# Antibody binding at the strands of a DUF4911 protein

The surface covered by this antibody Fv lay mainly on the strands of its target, a DUF4911 domain-containing protein from Bdellovibrionota. It combined a small hydrophobic patch with several acidic and basic side chains.

Target sequence: MSATDYKTQLWHLVLRAPKEESAFIYFQLESNEGLAFYSTLDSSLNAEYRDIELHSPISLKPEVEQFLSYLESKISLERIVDEVIEDTAHIKGHQN

Starting Fv: VH: EVQLQQSGAELVRPGASVKLSCTASGFTITDVLIHWVKQRPEQGLEWIGRINPSNGDTRYAPKFQDKATITADTSSNTAYLQLSSLTSEDTAVYYCTRPASTTVTYLAYWGQGTTLTVSS VL: DIQMTQTTSSLSASLGDRVTISCRASQDIDRRLNWYQQKPDGTVKLLIYYTTFLRSGVPSRFSGSGSGTDYSLTISNLEQEDIATYFCQQSSGKTSTFGGGTKVEIK

A model of the two together, with the target as the first chain:
Amino acid sequence: MSATDYKTQLWHLVLRAPKEESAFIYFQLESNEGLAFYSTLDSSLNAEYRDIELHSPISLKPEVEQFLSYLESKISLERIVDEVIEDTAHIKGHQN
Amino acid sequence: EVQLQQSGAELVRPGASVKLSCTASGFTITDVLIHWVKQRPEQGLEWIGRINPSNGDTRYAPKFQDKATITADTSSNTAYLQLSSLTSEDTAVYYCTRPASTTVTYLAYWGQGTTLTVSS
Amino acid sequence: DIQMTQTTSSLSASLGDRVTISCRASQDIDRRLNWYQQKPDGTVKLLIYYTTFLRSGVPSRFSGSGSGTDYSLTISNLEQEDIATYFCQQSSGKTSTFGGGTKVEIK
Repeated sequence: MSATDYKTQLWHLVLRAPKEESAFIYFQLESNEGLAFYSTLDSSLNAEYRDIELHSPISLKPEVEQFLSYLESKISLERIVDEVIEDTAHIKGHQN
Repeated sequence: EVQLQQSGAELVRPGASVKLSCTASGFTITDVLIHWVKQRPEQGLEWIGRINPSNGDTRYAPKFQDKATITADTSSNTAYLQLSSLTSEDTAVYYCTRPASTTVTYLAYWGQGTTLTVSS
Repeated sequence: DIQMTQTTSSLSASLGDRVTISCRASQDIDRRLNWYQQKPDGTVKLLIYYTTFLRSGVPSRFSGSGSGTDYSLTISNLEQEDIATYFCQQSSGKTSTFGGGTKVEIK
């Protein structure tokens, strides 16, 4: 697998956690700046859980795995989406 | 390329047992759960159950608990579905399928199906 | 166990139509709802996972929606290749269940 392949792909995750744990997850994401783009999915804002969506360059997969292992050791966490997808940001630049 | 290759069609008598196979290529079966799904002629899909090949843990839909046995052989990268005490109700196409990863539950890759005919 | 109901077993529509297929769960499944397409030759493919996410390579005319117990799949512009049976599936419990399927035909 070439280095270029890593740069054109994203790891798409959705993490489900109890709503009271979302602040901890965000704190950890902020402490690991550049690891992923992240947001809470609107569909979970009124639930007893939060679904936190992450997109990370596939080249950072080892670092993201270590981050997830740390979270899983501290809180109840479920990966409800786990996909490798193409980086669509380049495609959006061509839509003009 | 991730593929699930299933064994060929089977014609069996009522009361017998049969063992259907699902061989993985492009991945190691201990990386994911392997699921089995039944489809009777002109009917819908029914989830039979699944196995975690890394530790042998299985779960079954209630109606299949006494009918089906799911096993795996990690050395041959193959999962199996055994069906016992066959009746005409077991005539169906059987699919093996796997999720995208070890942690998710949506079934991303499907085998081609194996047709089982139970006939006297 | 959680029962999944697709009340429409078969529908006919014209090319270019907007088609909506409904799926109802017997209890809240927290958006853990997937959609599968089965072509006439028996080939099964995942279309949509977790209610709204489109599988890579699936045409953008497919979309999913819903929450709680009520979910739907929409084909915005029906094409010939969309002739198939569509199944919803929940995976929120310890077991998994499929809906009965909705067959889409061109009239």

Residues are numbered sequentially along each chain, and those marked heavy or light belong to the antibody. At the start, heavy CDR3 ran along target Arg79 to Glu83, light CDR2 covered target His12, Val14 and Val81, and light CDR1 lay around target Arg16. All structures and binding outcomes were computed rather than measured. Each mutant was compared with its parent, the best design up to that point.

## Heavy CDR3 and the light chain around target Val81

Heavy A100F and light Y49L were evaluated together, and this mutant was predicted to bind far more weakly than the parent. Heavy Ala100 had only grazed target Asp82 and Glu83, while the framework residue light Tyr49 had rested against target Val81 and Glu83. The mutant could not be placed reliably on the target. Crowding by the new phenylalanine or loss of the tyrosine ring could have been responsible.

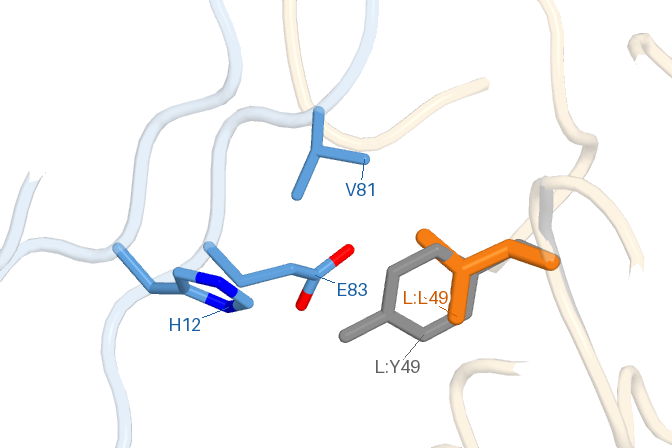
Light Y49L laid onto the parent's pose near target His12, Val81 and Glu83, with the old side chain gray, the new one orange and target residues blue. Throughout, dashed lines are the polar contacts of just the one model drawn; the text goes by what most predictions agree on, which may be fewer bonds.

Heavy V104A with light R31F greatly impaired predicted binding. Heavy Val104 had lain against target Ile80, Val81 and Asp82, and light Arg31 had hydrogen-bonded to target Ser43. No dependable pose emerged, so the cost of a smaller hydrophobic side chain could not be separated from that of removing a hydrogen-bond donor.

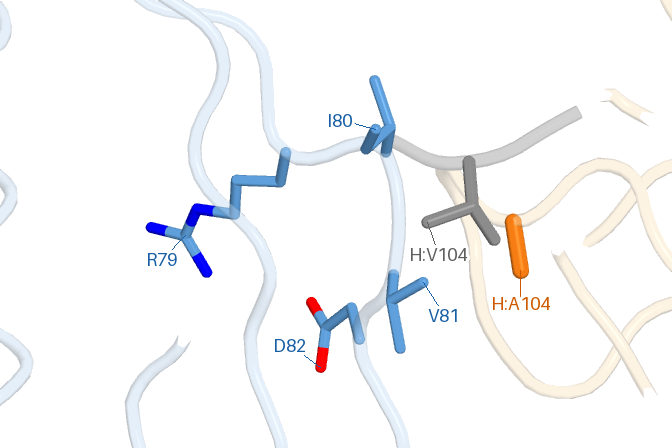
Heavy V104A beside target Arg79, Ile80, Val81 and Asp82.

Once heavy T103D and light Y50K were introduced, binding was expected to decrease sharply. Heavy Thr103 had touched target Arg79. Light Tyr50 had hydrogen-bonded to target Arg16 and Asp51 while covering target Ile80 and Val81. A lysine may have been poorly suited to these basic and hydrophobic neighbors, but the mutant's placement was uncertain and neither substitution was tried alone.

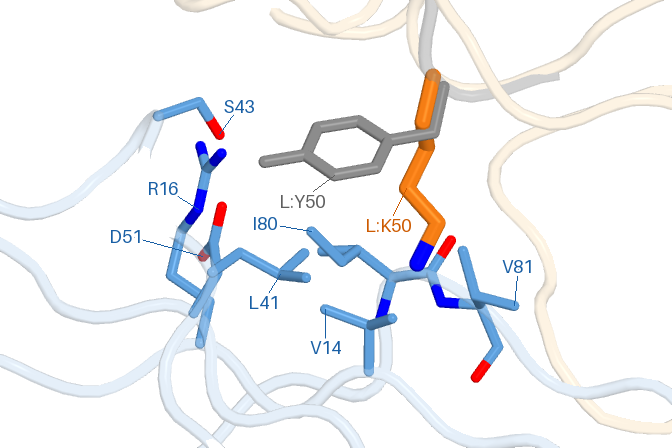
Light Y50K on the parent's pose, near target Arg16, Asp51, Ile80 and Val81.

With heavy S101Q and light Y50W, the modelled grip on the target loosened greatly. Heavy Ser101 had made a hydrogen bond to target Asp82, which the longer glutamine might have overshot. Tryptophan might also have been too bulky for the space light Tyr50 occupied. There was no reliable complex in which to check either idea.

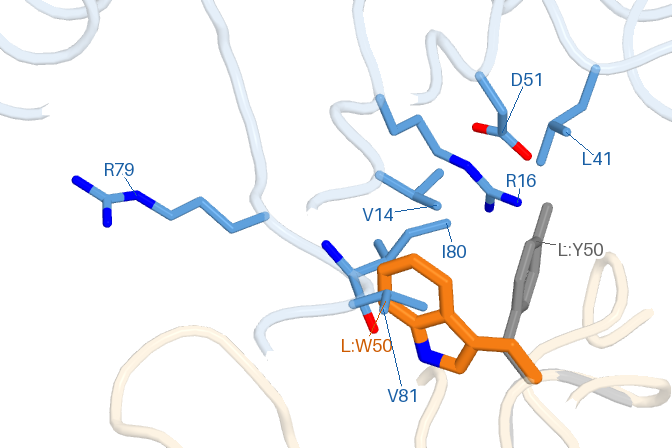
Light Y50W on the parent's pose, near target Val14, Arg16, Asp51 and Val81.

The predicted engagement of the light D30R and Y50R mutant faded severely. Light Asp30 had touched target Tyr49 and hydrogen-bonded through its backbone to target Arg16, also a partner of light Tyr50. Two new positive charges near that arginine could have repelled it, although the mutant gave no trustworthy pose.

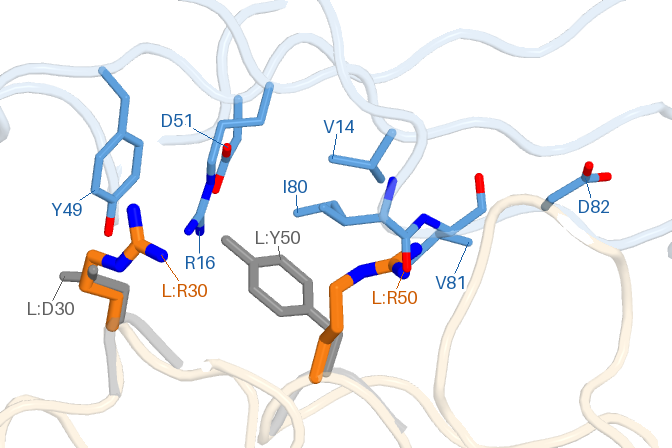
Light D30R and Y50R on the parent's pose, near target Arg16, Tyr49 and Asp51.

Light F53S was evaluated alone and was predicted to bind far more weakly than the parent. Light Phe53 had covered target His12, Val14 and Val81. With serine there, the antibody had no well-defined position, suggesting that a small polar side chain could not replace the ring on this largely hydrophobic patch.

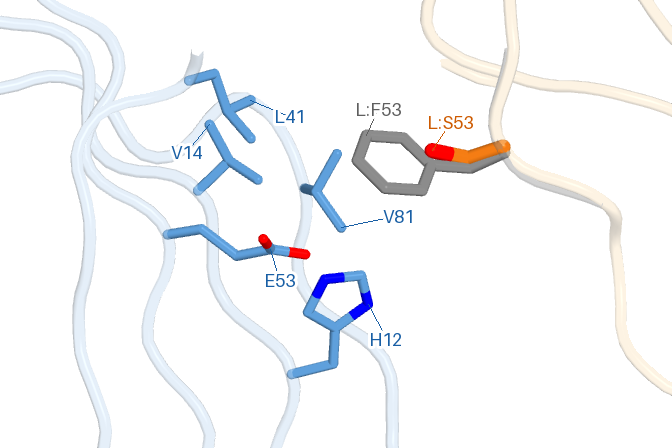
Light F53S on the parent's pose, near target His12, Val14 and Val81.

Heavy Y106H severely impaired computed binding. Heavy Tyr106 had lain against target Val81 and Glu83, with hydrogen bonds to Glu83 and the backbone of target Asp82. The mutant was not docked with confidence, perhaps because the shorter histidine could not reach both partners.

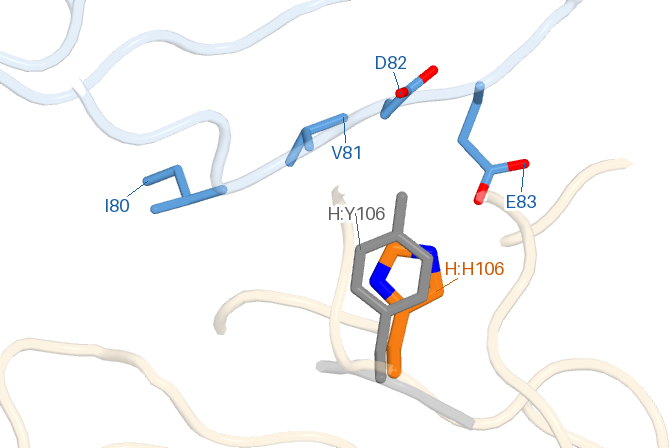
Heavy Y106H on the parent's pose, along target Ile80 to Glu83.

## The charged sites at target Arg16 and Glu83

Once heavy A100T and light D30E were introduced, binding was expected to increase. Where alanine had made only glancing contact, heavy Thr100 pressed against target Glu83 and hydrogen-bonded to it. Light Glu30 kept the aspartate's contacts and added a salt bridge to target Arg16, plausibly through its extra reach. Either could have contributed, and both were carried into the new parent.

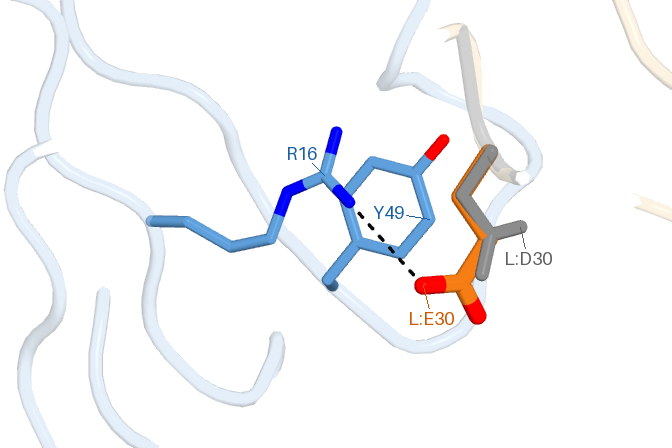
Light D30E beside target Arg16 and Tyr49.

The modelled grip of the heavy V104L and Y106N mutant loosened greatly. In this parent, heavy Val104 touched target Val81 and Asp82, and heavy Tyr106 still made both hydrogen bonds. The mutant had no credible pose. Leucine may have been too large or asparagine too short, the latter echoing the histidine result.

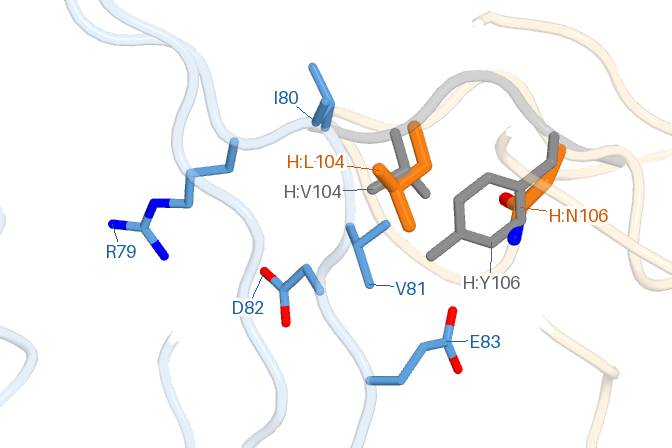
Heavy V104L and Y106N on the parent's pose, along target Arg79 to Glu83.

With heavy T100A and light R32Y, predicted engagement faded sharply. The substitutions removed the hydroxyl bonded to target Glu83 and the charge paired with target Glu78, and the complex became uncertain. Light Arg32 had also sat close to the like-charged target Arg16, but any relief of that repulsion was apparently outweighed.

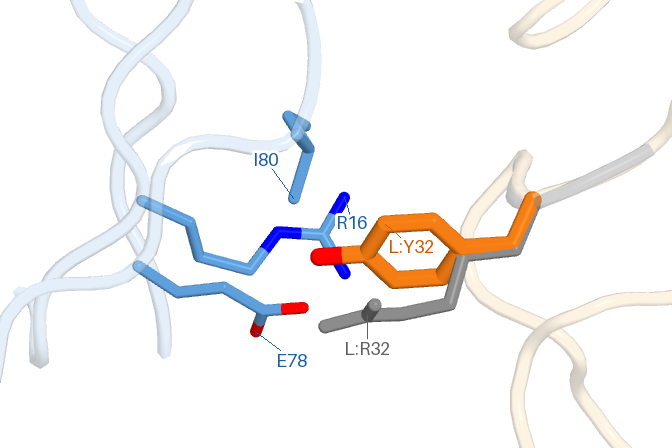
Light R32Y on the parent's pose, near target Arg16, Glu78 and Ile80.

Heavy T100A was also evaluated with light E30S, and this mutant was predicted to bind far more weakly. Heavy Ala100 lost the hydrogen bond to target Glu83 and merely brushed the surface. Light Ser30 kept the backbone bond to target Arg16 and the contact with target Tyr49, but lost the salt bridge. One or both of these lost side-chain interactions therefore seemed important.

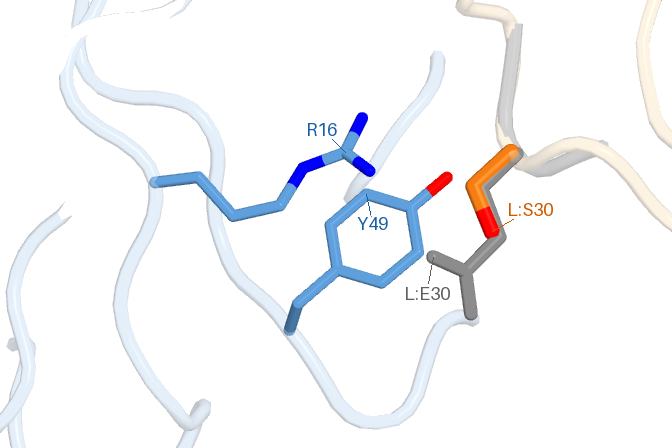
Light E30S beside target Arg16 and Tyr49.

## Along the target strand from Arg79 to Glu83

Heavy T103L greatly impaired predicted binding. In the parent, heavy Thr103 touched target Arg79 and hydrogen-bonded to target Asp82. Leucine kept the first contact but could not make the second, and the antibody shifted on the target. A purely hydrophobic side chain appeared ill suited to these charged surroundings.

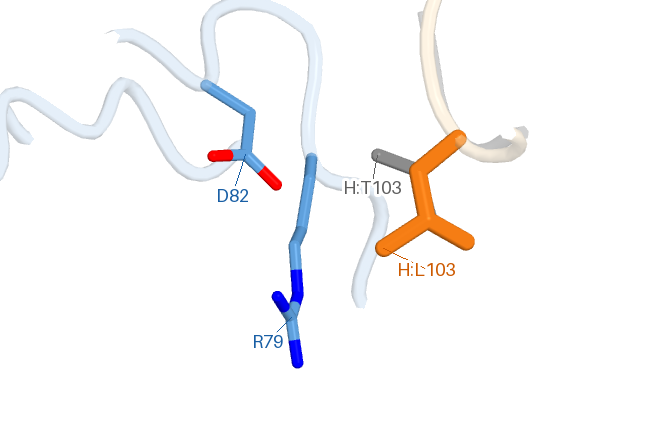
Heavy T103L beside target Arg79 and Asp82.

Once light Y50A was introduced, binding was expected to increase, and this mutant became the parent. Alanine gave up the tyrosine's hydrogen bonds to target Arg16 and Asp51 and scarcely reached target Ile80 and Val81, so the contacts did not explain the gain. One possibility was that large side chains fitted poorly here. That would agree with the lysine, tryptophan and arginine mutants, though each had carried a second substitution.

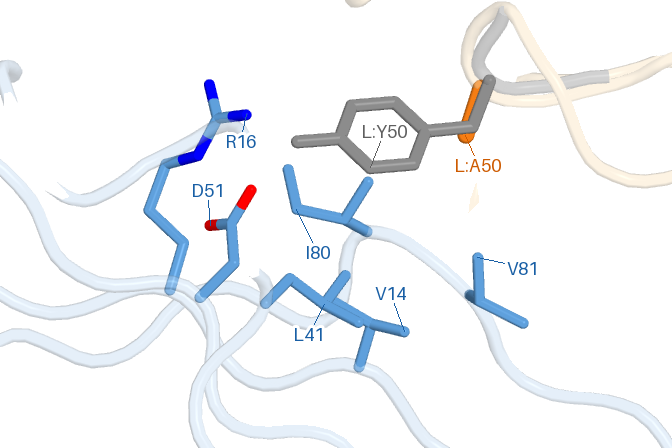
Light Y50A near target Arg16, Asp51, Ile80 and Val81.

The modelled grip of the heavy V104T mutant loosened. Threonine kept the valine's contact with target Asp82 but lost target Val81. Heavy Thr100 also let go of target Glu83, and heavy Thr103 of target Arg79. Since threonine and valine are similar in size, replacing a methyl with a hydroxyl probably disturbed hydrophobic packing that helped seat the loop.

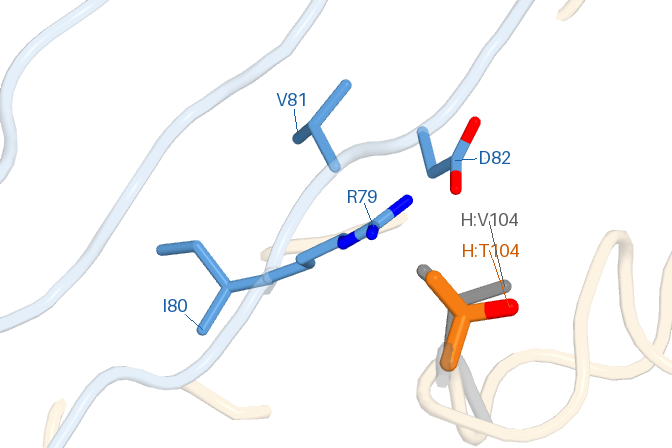
Heavy V104T along target Arg79 to Asp82.

Predicted engagement faded with heavy T100G. Glycine made no lasting contact with the target, whereas threonine had touched and hydrogen-bonded to target Glu83. This single substitution supported a role for the threonine side chain, although glycine may also have made the loop more flexible.

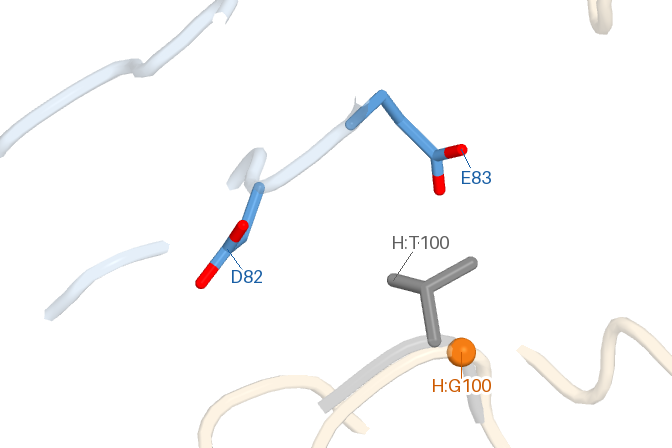
Heavy T100G beside target Asp82 and Glu83.

Heavy Y106H and light Y49S were evaluated together, and the mutant was predicted to bind far more weakly. Both tyrosines had contacted target Glu83, with heavy Tyr106 also bonding to the target Asp82 backbone and light Tyr49 covering target Val81. No reliable pose remained. Heavy Y106H alone had done similar damage in an earlier parent, so the serine's share was unclear.

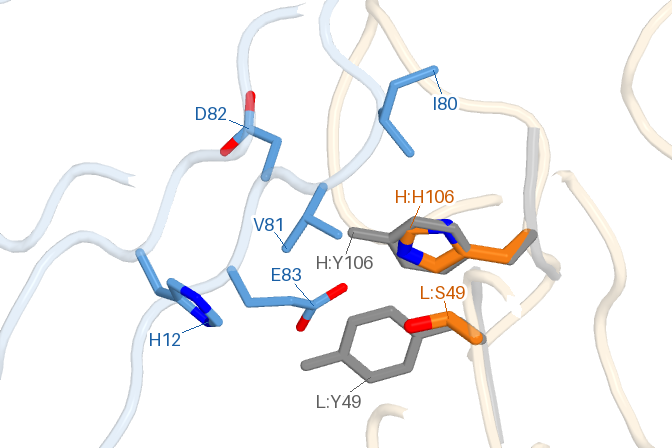
Heavy Y106H and light Y49S on the parent's pose, near target Val81, Asp82 and Glu83.

## The rim of the interface

Light S91D made essentially no difference to predicted binding and was not carried forward. Neither serine nor aspartate kept contact with the target from this light CDR3 position, which probably explained why the added charge was tolerated.

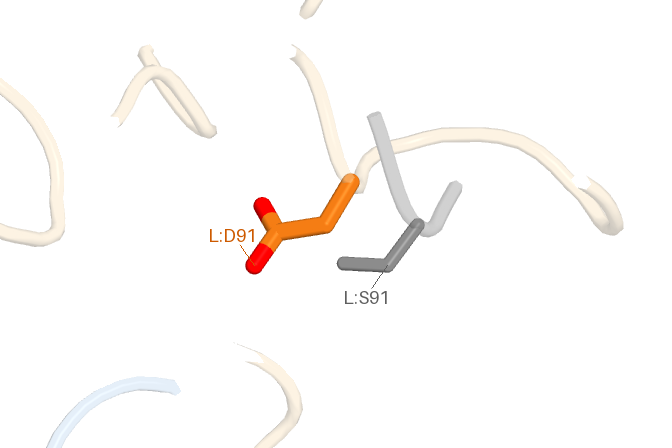
Light S91D, with no target residue close enough to be drawn.

Once heavy L33T and T103K were introduced, binding was expected to increase, and both were kept. Heavy position 33 had no steady target contact before or after. Heavy Lys103 retained the threonine's contact with target Arg79 and formed a salt bridge to target Glu72, on a helix. Elsewhere, light Arg55 gained a salt bridge to target Glu83, while heavy Thr100 lost its contacts with that residue. The lysine offered the more direct explanation, but its effect was not isolated.

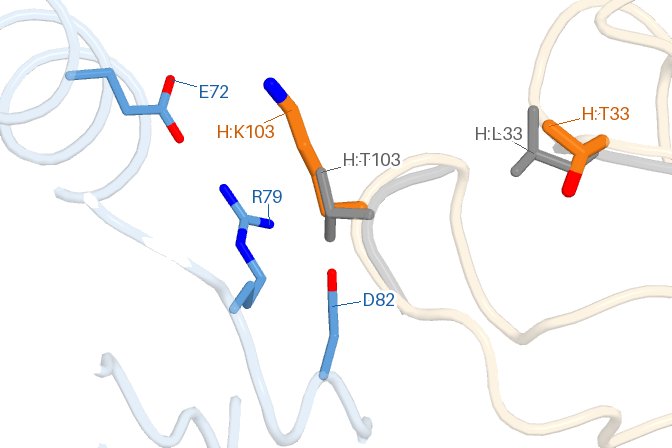
Heavy T103K and L33T, with target Glu72, Arg79 and Asp82.

## The interface as a whole

The best design combined heavy L33T, A100T and T103K with light D30E and Y50A. It was predicted to bind far better than the starting Fv, with a confidently modelled interface.

Final Fv: VH: EVQLQQSGAELVRPGASVKLSCTASGFTITDVTIHWVKQRPEQGLEWIGRINPSNGDTRYAPKFQDKATITADTSSNTAYLQLSSLTSEDTAVYYCTRPTSTKVTYLAYWGQGTTLTVSS VL: DIQMTQTTSSLSASLGDRVTISCRASQDIERRLNWYQQKPDGTVKLLIYATTFLRSGVPSRFSGSGSGTDYSLTISNLEQEDIATYFCQQSSGKTSTFGGGTKVEIK

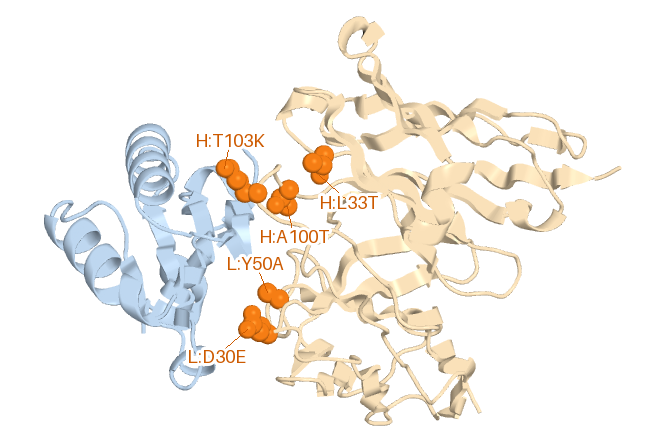
The whole final complex, with the target pale blue, the antibody pale orange and side chains that differ from the start as orange spheres.

The predictions favored hydrophobic cover for target Val81, supplied by valine at heavy 104 and aromatic rings at light 53 and, less certainly, light 49. Target Asp82 and Glu83 were suited by hydrogen-bond donors, most clearly heavy Tyr106, along with heavy Ser101 and Thr100. In the final model, that threonine bonded to the target Asp82 backbone.

Around this core, the favored designs had complementary charges: heavy Lys103 for target Glu72, light Arg32 for target Glu78 and light Arg55 for target Glu83. They also had light Glu30 near target Arg16, although that salt bridge was absent from the final model. At light 50, the predictions preferred a small alanine despite the hydrogen bonds it gave up. They argued against serine at light 53, shorter replacements for heavy Tyr106, a polar side chain at heavy 104, leucine at heavy 103 and glycine at heavy 100.